# Fitting a nanobody to an Mrr-like domain

How does a binder grip a surface where greasy side chains lie among charged ones? It must cover the former without stranding the latter away from water or a partner. That is the problem at this largely helical site on a Chloroflexota protein containing a restriction system Mrr-like N-terminal domain. All structures and outcomes here are computed, not measured.

Target: MVSSDFNREDIEIAVLRAVIELGEKADIKEIYQRISSHLPKLSQQEVDKVVRWGKESLVQKDELRFNPLGSYDITDSGKLRVKQSSQT

Starting nanobody: QVQLVESGGGLVQAGGSLRLSCGASGTTSSIFGVGWYRQASGKQRELVASIFSSGTTDYADSVKGRFTISRDNAKNTVYLQMNSLKPEDTAVYYCKATTIRGGTSSSYWGQGTQVTVSS

Predicted complex (target, then binder):
């Protein structure tokens, strides 16, 4: 297994796309369910890790923001990142 | 894309130890996580331990405190150290690599290695 950073971008993009599809804000259960459907080869345990790791990383980068009412809201920088990822 | 080869299985007395290895080759940069699974004769395959690219590990309750999953990134190898082995640990052990690339996932399995624990 190689460096822990090698799949970070793909995980972050998957979480951002899920939040966009859910209307640009989503609670953690909605994100979990959408990631599960997008990445069907992952076990339940693996989906949990993707969602936890992805949302924490994206909040640190200001691509998602936690709303105290229990949702994660995508930011303008998060939307830009997803747009740029689809240009290749 | 990813090939996995397990090794280290064998016959061991109850209370003994074995170390399993899962060597990975191919496009290993896309691996998100590696898990060890086991399948006893006539039973469903069950997850034993997982290690993710972050370093996070998880274990089935039945092996906590006895088994340790670890990795050596320089060798593209994941290990399962099995201590205090019991006859109920007898199974074929498989490693599974899970990849995420371009918003899709794939799974790759090794061939399996037999572990037999005699009483």
């Amino acid at each position: 297994m190689v460096s822990s950073d090698f799949n970070r971008e793909d995980i972050e993009i998957a979480v951002l796309r899920a939040v966009i599809e859910l209307g640009e804000k989503a609670d953690i259960k909605e994100i979990y369910q959408r990631i599960s459907s997008h990445l069907p080869k992952l076990s339940q345990q693996e989906v949990d890790k993707v969602v936890r790791w992805g949302k924490e990383s994206l909040v640190q980068k200001d691509e998602l923001r936690f709303n105290p009412l229990g949702s994660y809201d995508i930011t303008d920088s998060g939307k830009l990142r997803v747009k740029q990822s689809s240009q290749t | 894309q990813v090939q996995l080869v397990e090794s280290g299985g064998g016959l061991v007395q109850a209370g003994g130890s074995l170390r399993l290895s899962c060597g990975a080759s191919g496009t290993t940069s896309s691996i998100f996580g590696v898990g060890w699974y086991r399948q006893a004769s006539g039973k469903q395959r069950e997850l034993v331990a997982s290690i993710f690219s972050s370093g996070t590990t998880d274990y089935a309750d039945s092996v906590k405190g006895r088994f340790t999953i670890s990795r050596d990134n320089a060798k593209n190898t994941v290990y399962l150290q099995m201590n205090s082995l019991k006859p109920e640990d007898t199974a074929v052990y498989y490693c599974k690599a899970t990849t995420i690339r371009g918003g899709t996932s794939s799974s790759y399995w090794g061939q399996g290695t037999q572990v037999t624990v005699s009483s």

Numbering is sequential along each chain, not by an antibody scheme. Every change is in the binder, and each mutant is compared with the parent sequence, the best design so far.

## 1. Ser29→Tyr/Ser54→Val/Thr98→Arg

Problem: Ser29 (CDR1) touches target Phe6, Ser54 (CDR2) touches target Trp53, and Thr98 (CDR3) meets target Leu42 and hydrogen-bonds to Glu46. Do these changes reduce the binder's hold?

Solution: Yes, the predicted hold is greatly reduced, and no reliable pose emerges. Arginine may crowd position 98, though any of the changes could be responsible.

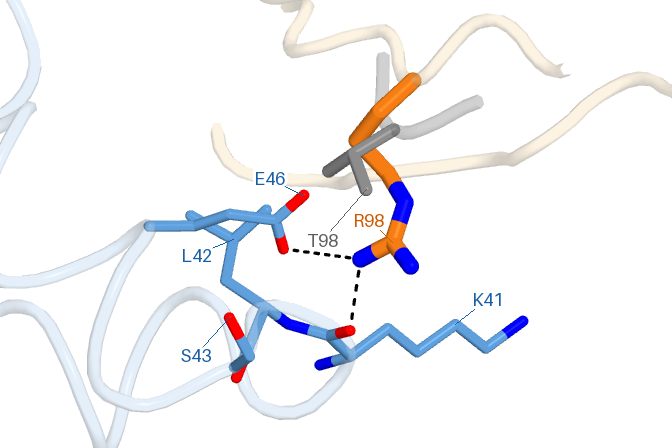
Thr98→Arg beside target Leu42 and Glu46, with the old side chain gray, the new one orange and target residues blue. Each close-up shows one of several predicted models, with close polar atoms joined by dashes; the text follows the consensus of the predictions, so the two can differ.

## 2. Ser50→Tyr/Phe52→Leu/Gly103→Leu

Problem: In CDR2, Ser50 hydrogen-bonds to target Gln45, and Phe52 lies against target Gln45, Glu46 and Lys49. Gly103 (CDR3) grazes target His38 and Leu39. Does this mutant hold on as well as before?

Solution: No, it is predicted to hold far less well. Its placement is uncertain, so contacts cannot explain why.

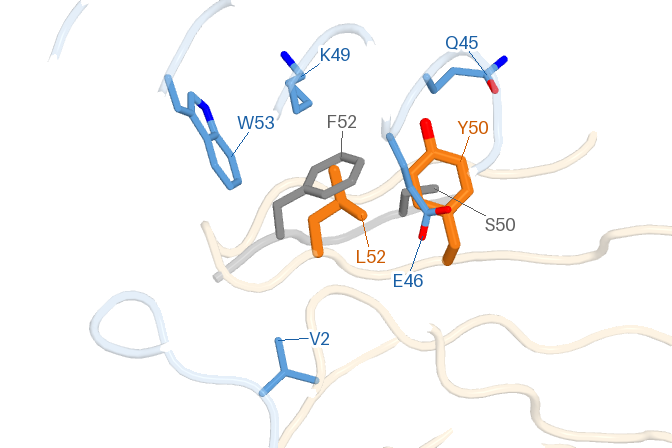
Phe52→Leu/Ser50→Tyr near target Gln45, Glu46 and Lys49.

## 3. Ile31→Glu/Phe52→Trp/Thr98→Asn

Problem: Ile31 (CDR1) rests on target Met1, while Phe52 and Thr98 both touch target Glu46. Does this mutant gain or lose affinity?

Solution: It loses much predicted affinity and has no dependable pose. A charge beside the greasy methionine is one possible cause.

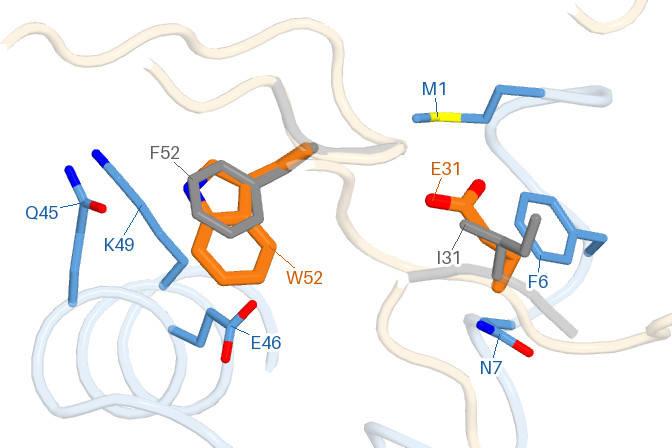
Phe52→Trp/Ile31→Glu overlaid on the parent's pose, near target Met1, Glu46 and Lys49.

## 4. Phe52→Ala/Ser53→Gln/Thr98→Arg/Gly102→Lys

Problem: Phe52 and Thr98 meet target Glu46, Ser53 (CDR2) skims target Ser4, Phe6 and Trp53, and the Gly102 backbone (CDR3) hydrogen-bonds to target Asp10. What happens to binding when all four change?

Solution: Predicted binding decreases sharply, leaving the pose unresolved. Removing a ring while enlarging three residues may spoil the fit.

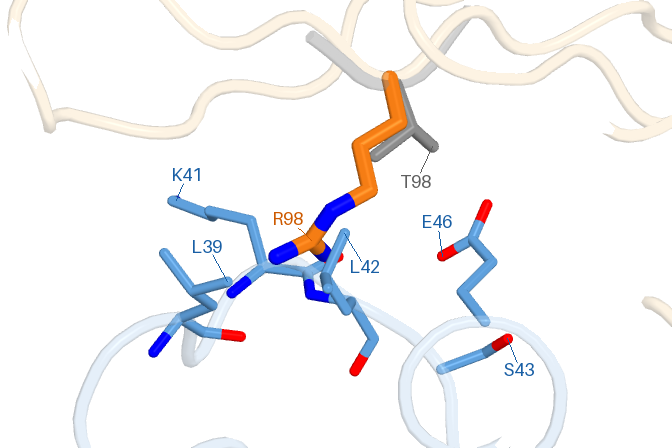
Thr98→Arg overlaid on the parent's pose, near target Leu42 and Glu46.

## 5. Ser54→Arg/Asp58→Glu/Thr98→Val

Problem: Ser54 touches target Trp53, Asp58 (CDR2) pairs with target Gln45 and Lys49, and Thr98 hydrogen-bonds to target Glu46. True or false: this mutant binds less tightly.

Solution: False; it is predicted to bind more tightly and becomes the parent sequence. Arg54 stays on target Trp53, joined by binder Thr56, and adds a salt bridge to target Glu56. Glu58 keeps both partners, and Val98 touches target Glu46 without the hydrogen bond. The new bridge may help, but its effect is not isolated.

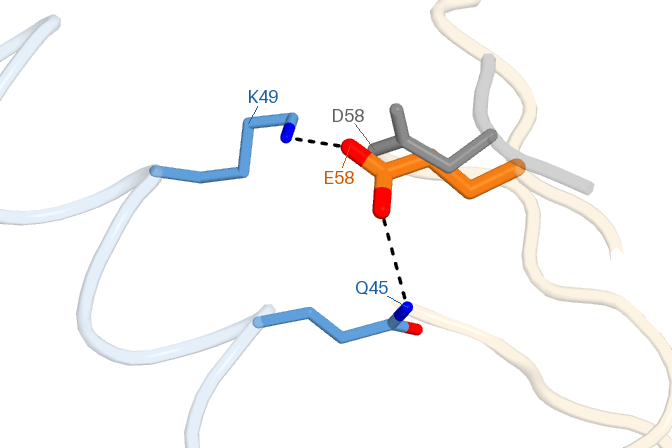
Asp58→Glu with target Gln45 and Lys49.

## 6. Ser29→Leu/Ser30→Arg/Ser53→Lys/Ile100→Val

Problem: Ser29 grazes target Phe6, the backbones of Ser30 (CDR1) and Ser53 hydrogen-bond to target Asn7 and Ser4 respectively, and Ile100 (CDR3) touches target Leu42. Do these changes weaken the hold?

Solution: Yes, the predicted hold is much weaker. Without a trustworthy pose, the cause stays unclear.

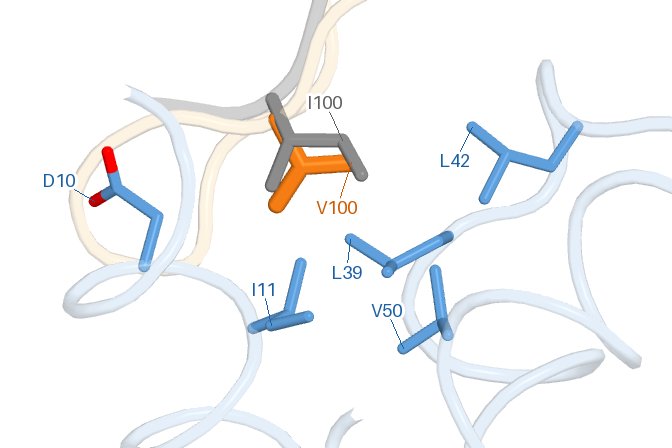
Ile100→Val overlaid on the parent's pose, near target Ile11, Leu39 and Leu42.

## 7. Ser30→Arg

Problem: Ser30 meets target Asn7 through its backbone. With this change alone, does the binder hold on as well?

Solution: Yes, about as well in the prediction, and the parent sequence stays. Arg30 forms a salt bridge with target Asp10, perhaps offset by binder Glu58 nearing the like-charged target Asp48.

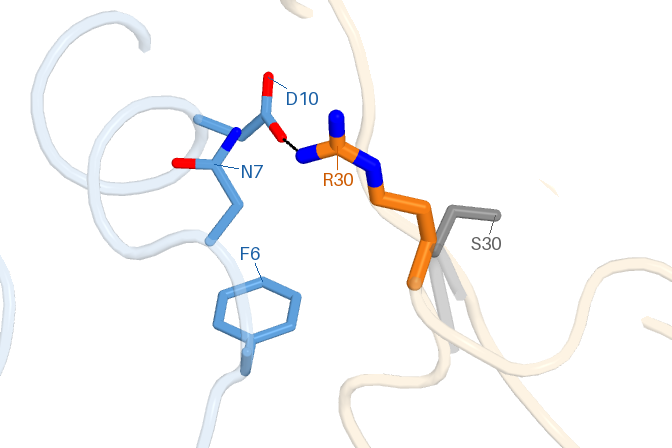
Ser30→Arg with target Phe6, Asn7 and Asp10.

## 8. Ser30→Leu/Val34→Ile/Ser105→Thr

Problem: Ser30 hydrogen-bonds to target Asn7, Val34 (CDR1) touches target Met1 and Val2, and Ser105 (CDR3) lies against target Leu39 and Lys41. Is affinity gained or lost?

Solution: Much predicted affinity is lost, and no clear pose remains. All three side chains grow, so crowding is plausible.

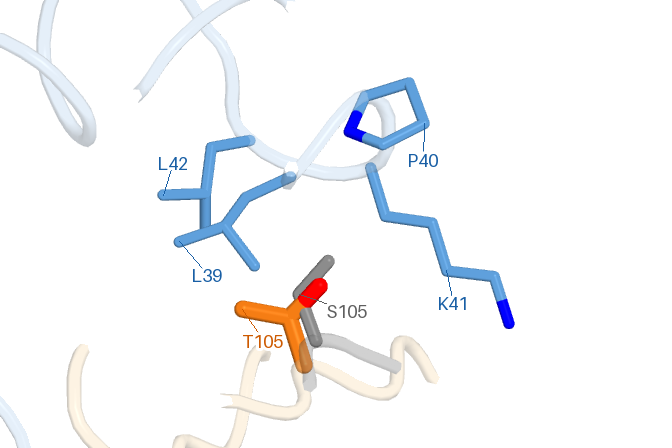
Ser105→Thr beside target Leu39 and Lys41.

## 9. Phe52→Thr

Problem: Phe52 spans target Gln45, Glu46, Lys49 and Trp53. What happens to binding with threonine here?

Solution: Predicted binding falls steeply, with no settled pose. Threonine is probably too small to cover the side-chain carbons that the ring rests on.

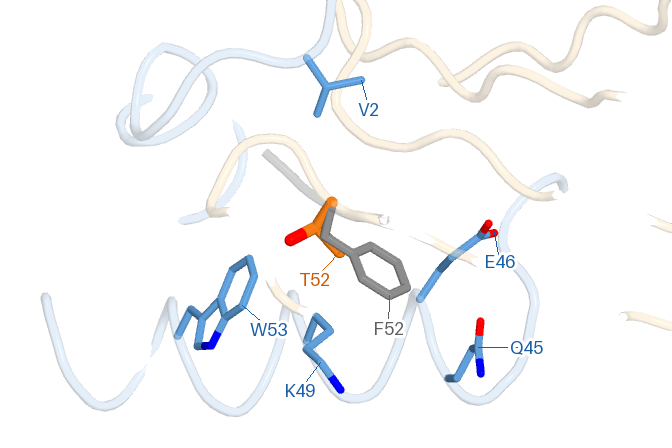
Phe52→Thr overlaid on the parent's pose, near target Gln45, Glu46, Lys49 and Trp53.

## 10. Ser30→Gly/Arg54→Ala/Val98→Thr

Problem: Ser30 hydrogen-bonds to target Asn7, Arg54 engages target Trp53 and Glu56, and Val98 touches target Glu46. True or false: this mutant binds less tightly.

Solution: True, its modelled binding is far weaker. Gly30 keeps the backbone bond and Thr98 regains its hydrogen bond, but Ala54 retains only target Trp53. The lost salt bridge or a floppier CDR1 may contribute.

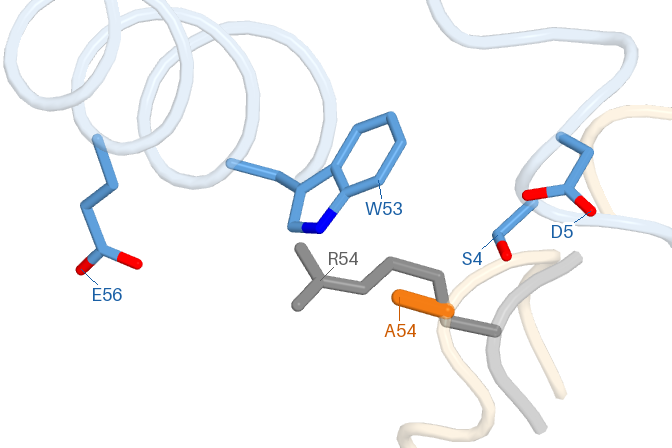
Arg54→Ala with target Trp53 and Glu56.

## 11. Ile100→Leu

Problem: Ile100 leans on target Leu42. Does swapping in its isomer reduce the hold?

Solution: Yes, the predicted hold is reduced. Leu100 instead meets target Asp10, Ile11 and Leu39, while binder Phe32 loses target Asn7 and framework Asn73 loses contacts with target Met1. Different branching seems to shift the whole binder.

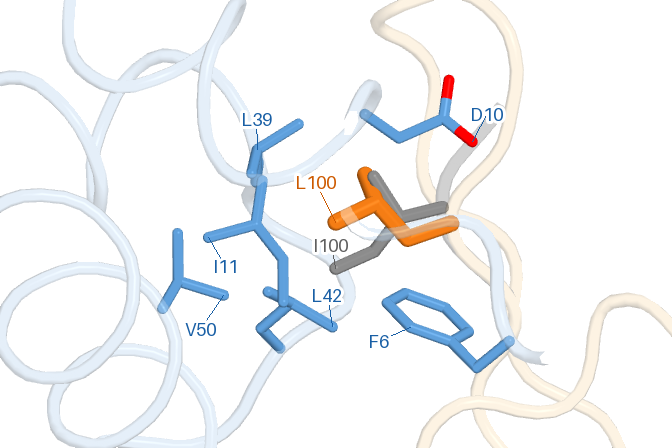
Ile100→Leu among target Asp10, Ile11, Leu39 and Leu42.

## 12. Thr56→Ile

Problem: Thr56 (CDR2) rests on target Trp53. Does this mutant hold on as well as before?

Solution: No, it is expected to hold less well. Ile56 keeps that contact, but binder Asn73 loses its backbone hydrogen bond to target Met1, possibly because the extra bulk nudges the binder.

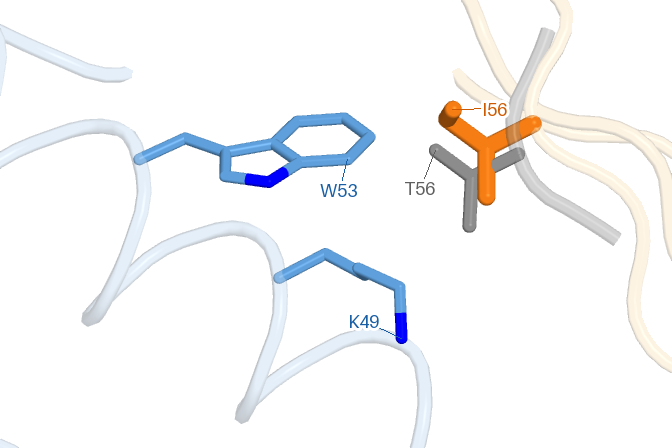
Thr56→Ile with target Lys49 and Trp53.

## 13. Ser30→Leu/Arg54→Ser/Ser105→Tyr

Problem: Ser30, Arg54 and Ser105 make polar links to target Asn7, Glu56 and Lys41 respectively. Does this mutant gain or lose affinity?

Solution: It loses heavily in predicted affinity and cannot be placed reliably. Ser54 cannot form a salt bridge and Tyr105 may be too large, so either could contribute.

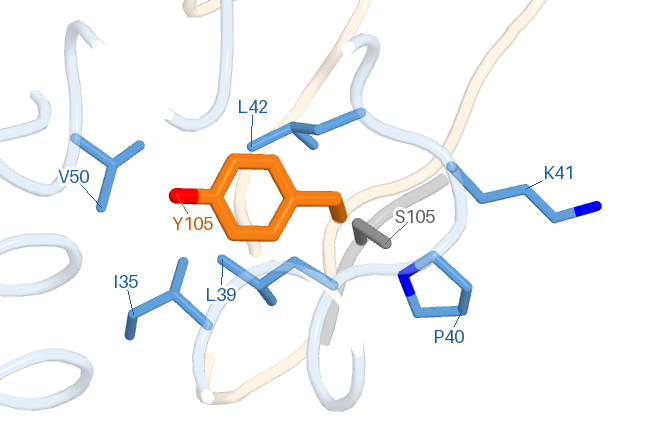
Ser105→Tyr overlaid on the parent's pose, near target Leu39, Lys41 and Leu42.

## 14. Glu58→Ala

Problem: Glu58 hydrogen-bonds to target Gln45 and forms a salt bridge with target Lys49. What happens to binding without the carboxylate?

Solution: Computed binding decreases greatly, and the pose becomes uncertain. This suggests that an acid here helps anchor CDR2.

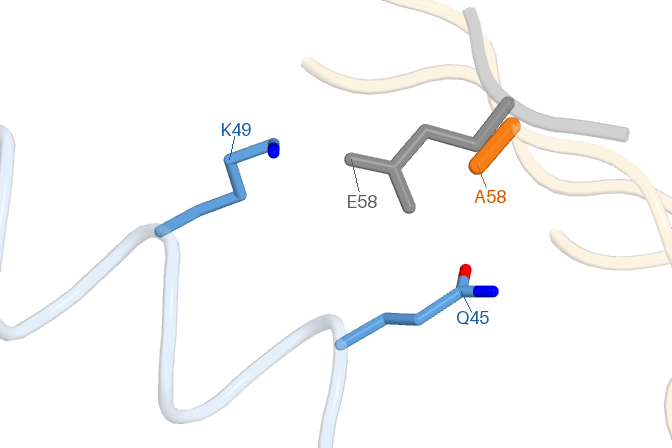
Glu58→Ala with target Gln45 and Lys49.

## 15. Ser105→Trp

Problem: Ser105 touches target Leu39 and hydrogen-bonds to the backbone of target Lys41. True or false: this mutant binds less tightly.

Solution: True, predicted binding is far weaker, with no convincing pose. Tryptophan removes the hydroxyl and probably crowds the target loop.

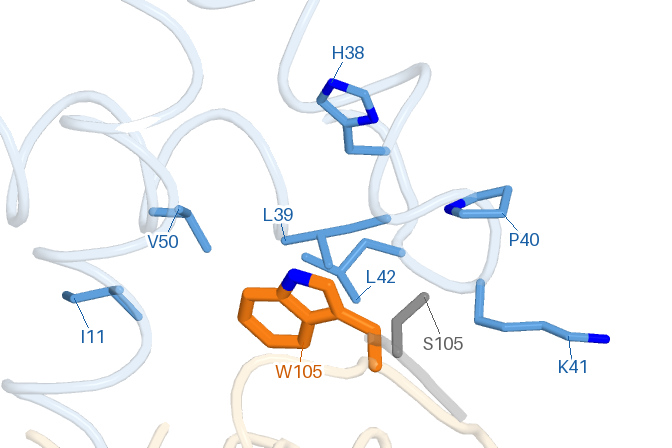
Ser105→Trp overlaid on the parent's pose, near target Leu39, Pro40 and Lys41.

## 16. Gly103→Thr

Problem: Gly103 only brushes target His38 and Leu39. Does threonine reduce the hold?

Solution: Yes, the predicted hold drops greatly, and the placement is unreliable. A side chain that branches right beside the backbone may distort this part of CDR3.

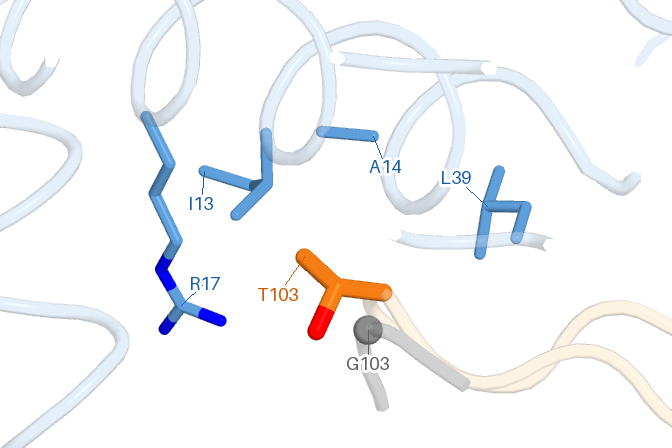
Gly103→Thr overlaid on the parent's pose, near target Ala14, Arg17 and Leu39.

## 17. Gly33→Ala

Problem: Gly33 (CDR1) has no lasting contact with the target. Does this mutant hold on as well as before?

Solution: Yes, and even better in the prediction, so Ala33 joins the parent sequence. Its methyl group meets target Glu46, probably filling a small gap and perhaps stiffening the loop.

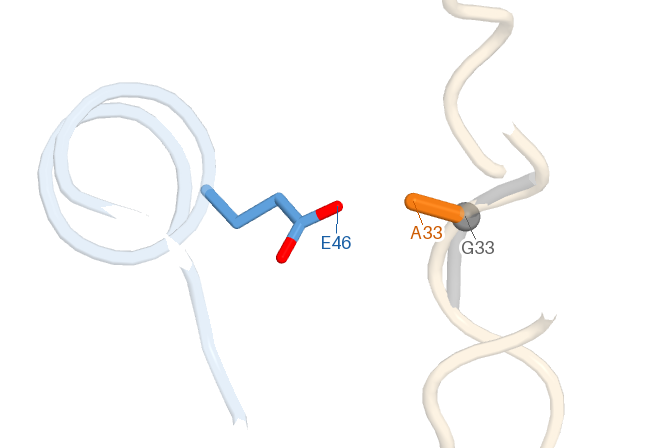
Gly33→Ala beside target Glu46.

## 18. Phe52→Leu

Problem: Phe52 still covers target Gln45, Glu46, Lys49 and Trp53. Is affinity gained or lost with leucine?

Solution: Predicted affinity falls. Leu52 reaches only target Lys49 and Trp53, binder Glu58 loses its salt bridge, and binder Val98 leaves target Glu46. Greasiness alone apparently cannot replace the broad ring.

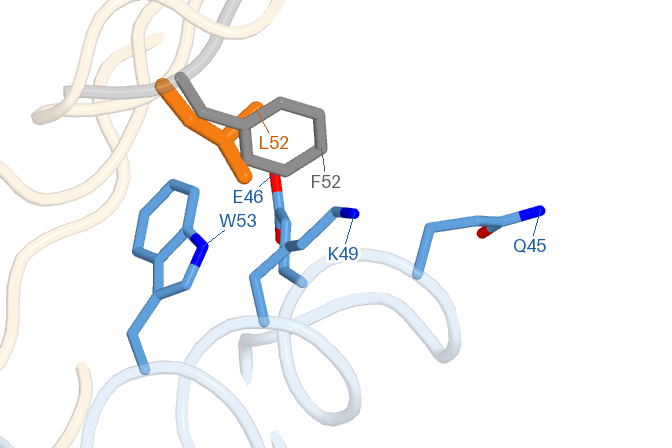
Phe52→Leu with target Gln45, Glu46, Lys49 and Trp53.

## 19. Ser30→Arg/Thr99→Ile/Arg101→Tyr/Gly103→Trp

Problem: Ser30 hydrogen-bonds to target Asn7. In CDR3, Thr99 grazes target Leu42, Arg101 target Asp10, and Gly103 target His38 and Leu39. What happens to binding when all four change?

Solution: Predicted binding increases, and all four are kept. Trp103 lies against target Ala14, Arg17, Ala18, Glu21, Arg34, Ile35 and His38, hydrogen-bonding to Glu21 and His38. Arg30 touches target Phe6 and pairs with Asp10, while Ile99 and Tyr101 make little or no contact. Binder Arg54 loses its salt bridge, and Glu58 its hydrogen bond to target Gln45. The indole probably helps by reaching a patch that threonine and leucine cannot span, though no mutant tests it alone.

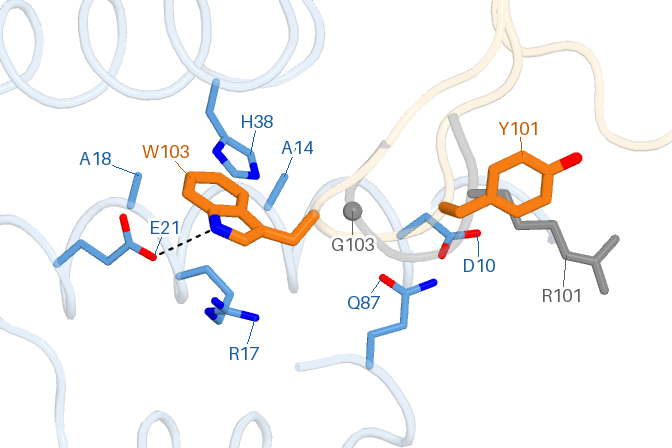
Gly103→Trp/Arg101→Tyr with target Asp10, Arg17, Glu21 and His38.

## What this target wants

Mutant 19 is the best design overall, predicted to bind far better than the start and modelled in a confident pose. It carries Ser30→Arg/Gly33→Ala/Ser54→Arg/Asp58→Glu/Thr98→Val/Thr99→Ile/Arg101→Tyr/Gly103→Trp.

Final nanobody: QVQLVESGGGLVQAGGSLRLSCGASGTTSRIFAVGWYRQASGKQRELVASIFSRGTTEYADSVKGRFTISRDNAKNTVYLQMNSLKPEDTAVYYCKAVIIYGWTSSSYWGQGTQVTVSS

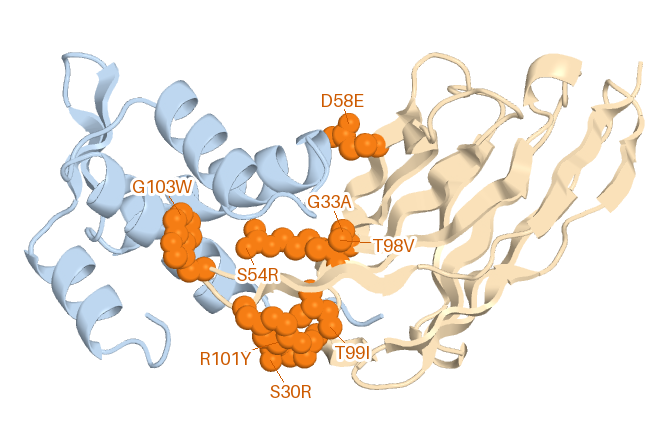
The whole final complex, target pale blue and binder pale orange, with side chains that differ from the start as orange spheres.

The predictions favor a binder that covers the target helix from Gln45 to Trp53, with phenylalanine at 52 alongside the unvaried Phe32, an acid at 58 facing target Lys49, and alanine at 33. They also favor keeping binder Thr56, Ile100 and the small, hydrogen-bonding Ser105, along with contacts to target Met1. Binder Trp103, Arg54, Val98 and Arg30 are favored within combinations, with Trp103 adding the broadest new contact.

They disfavor shrinking the binder's ring at 52, removing the charge at 58, adding bulk at 105, and placing isoleucine at 56, leucine at 100 or threonine at 103.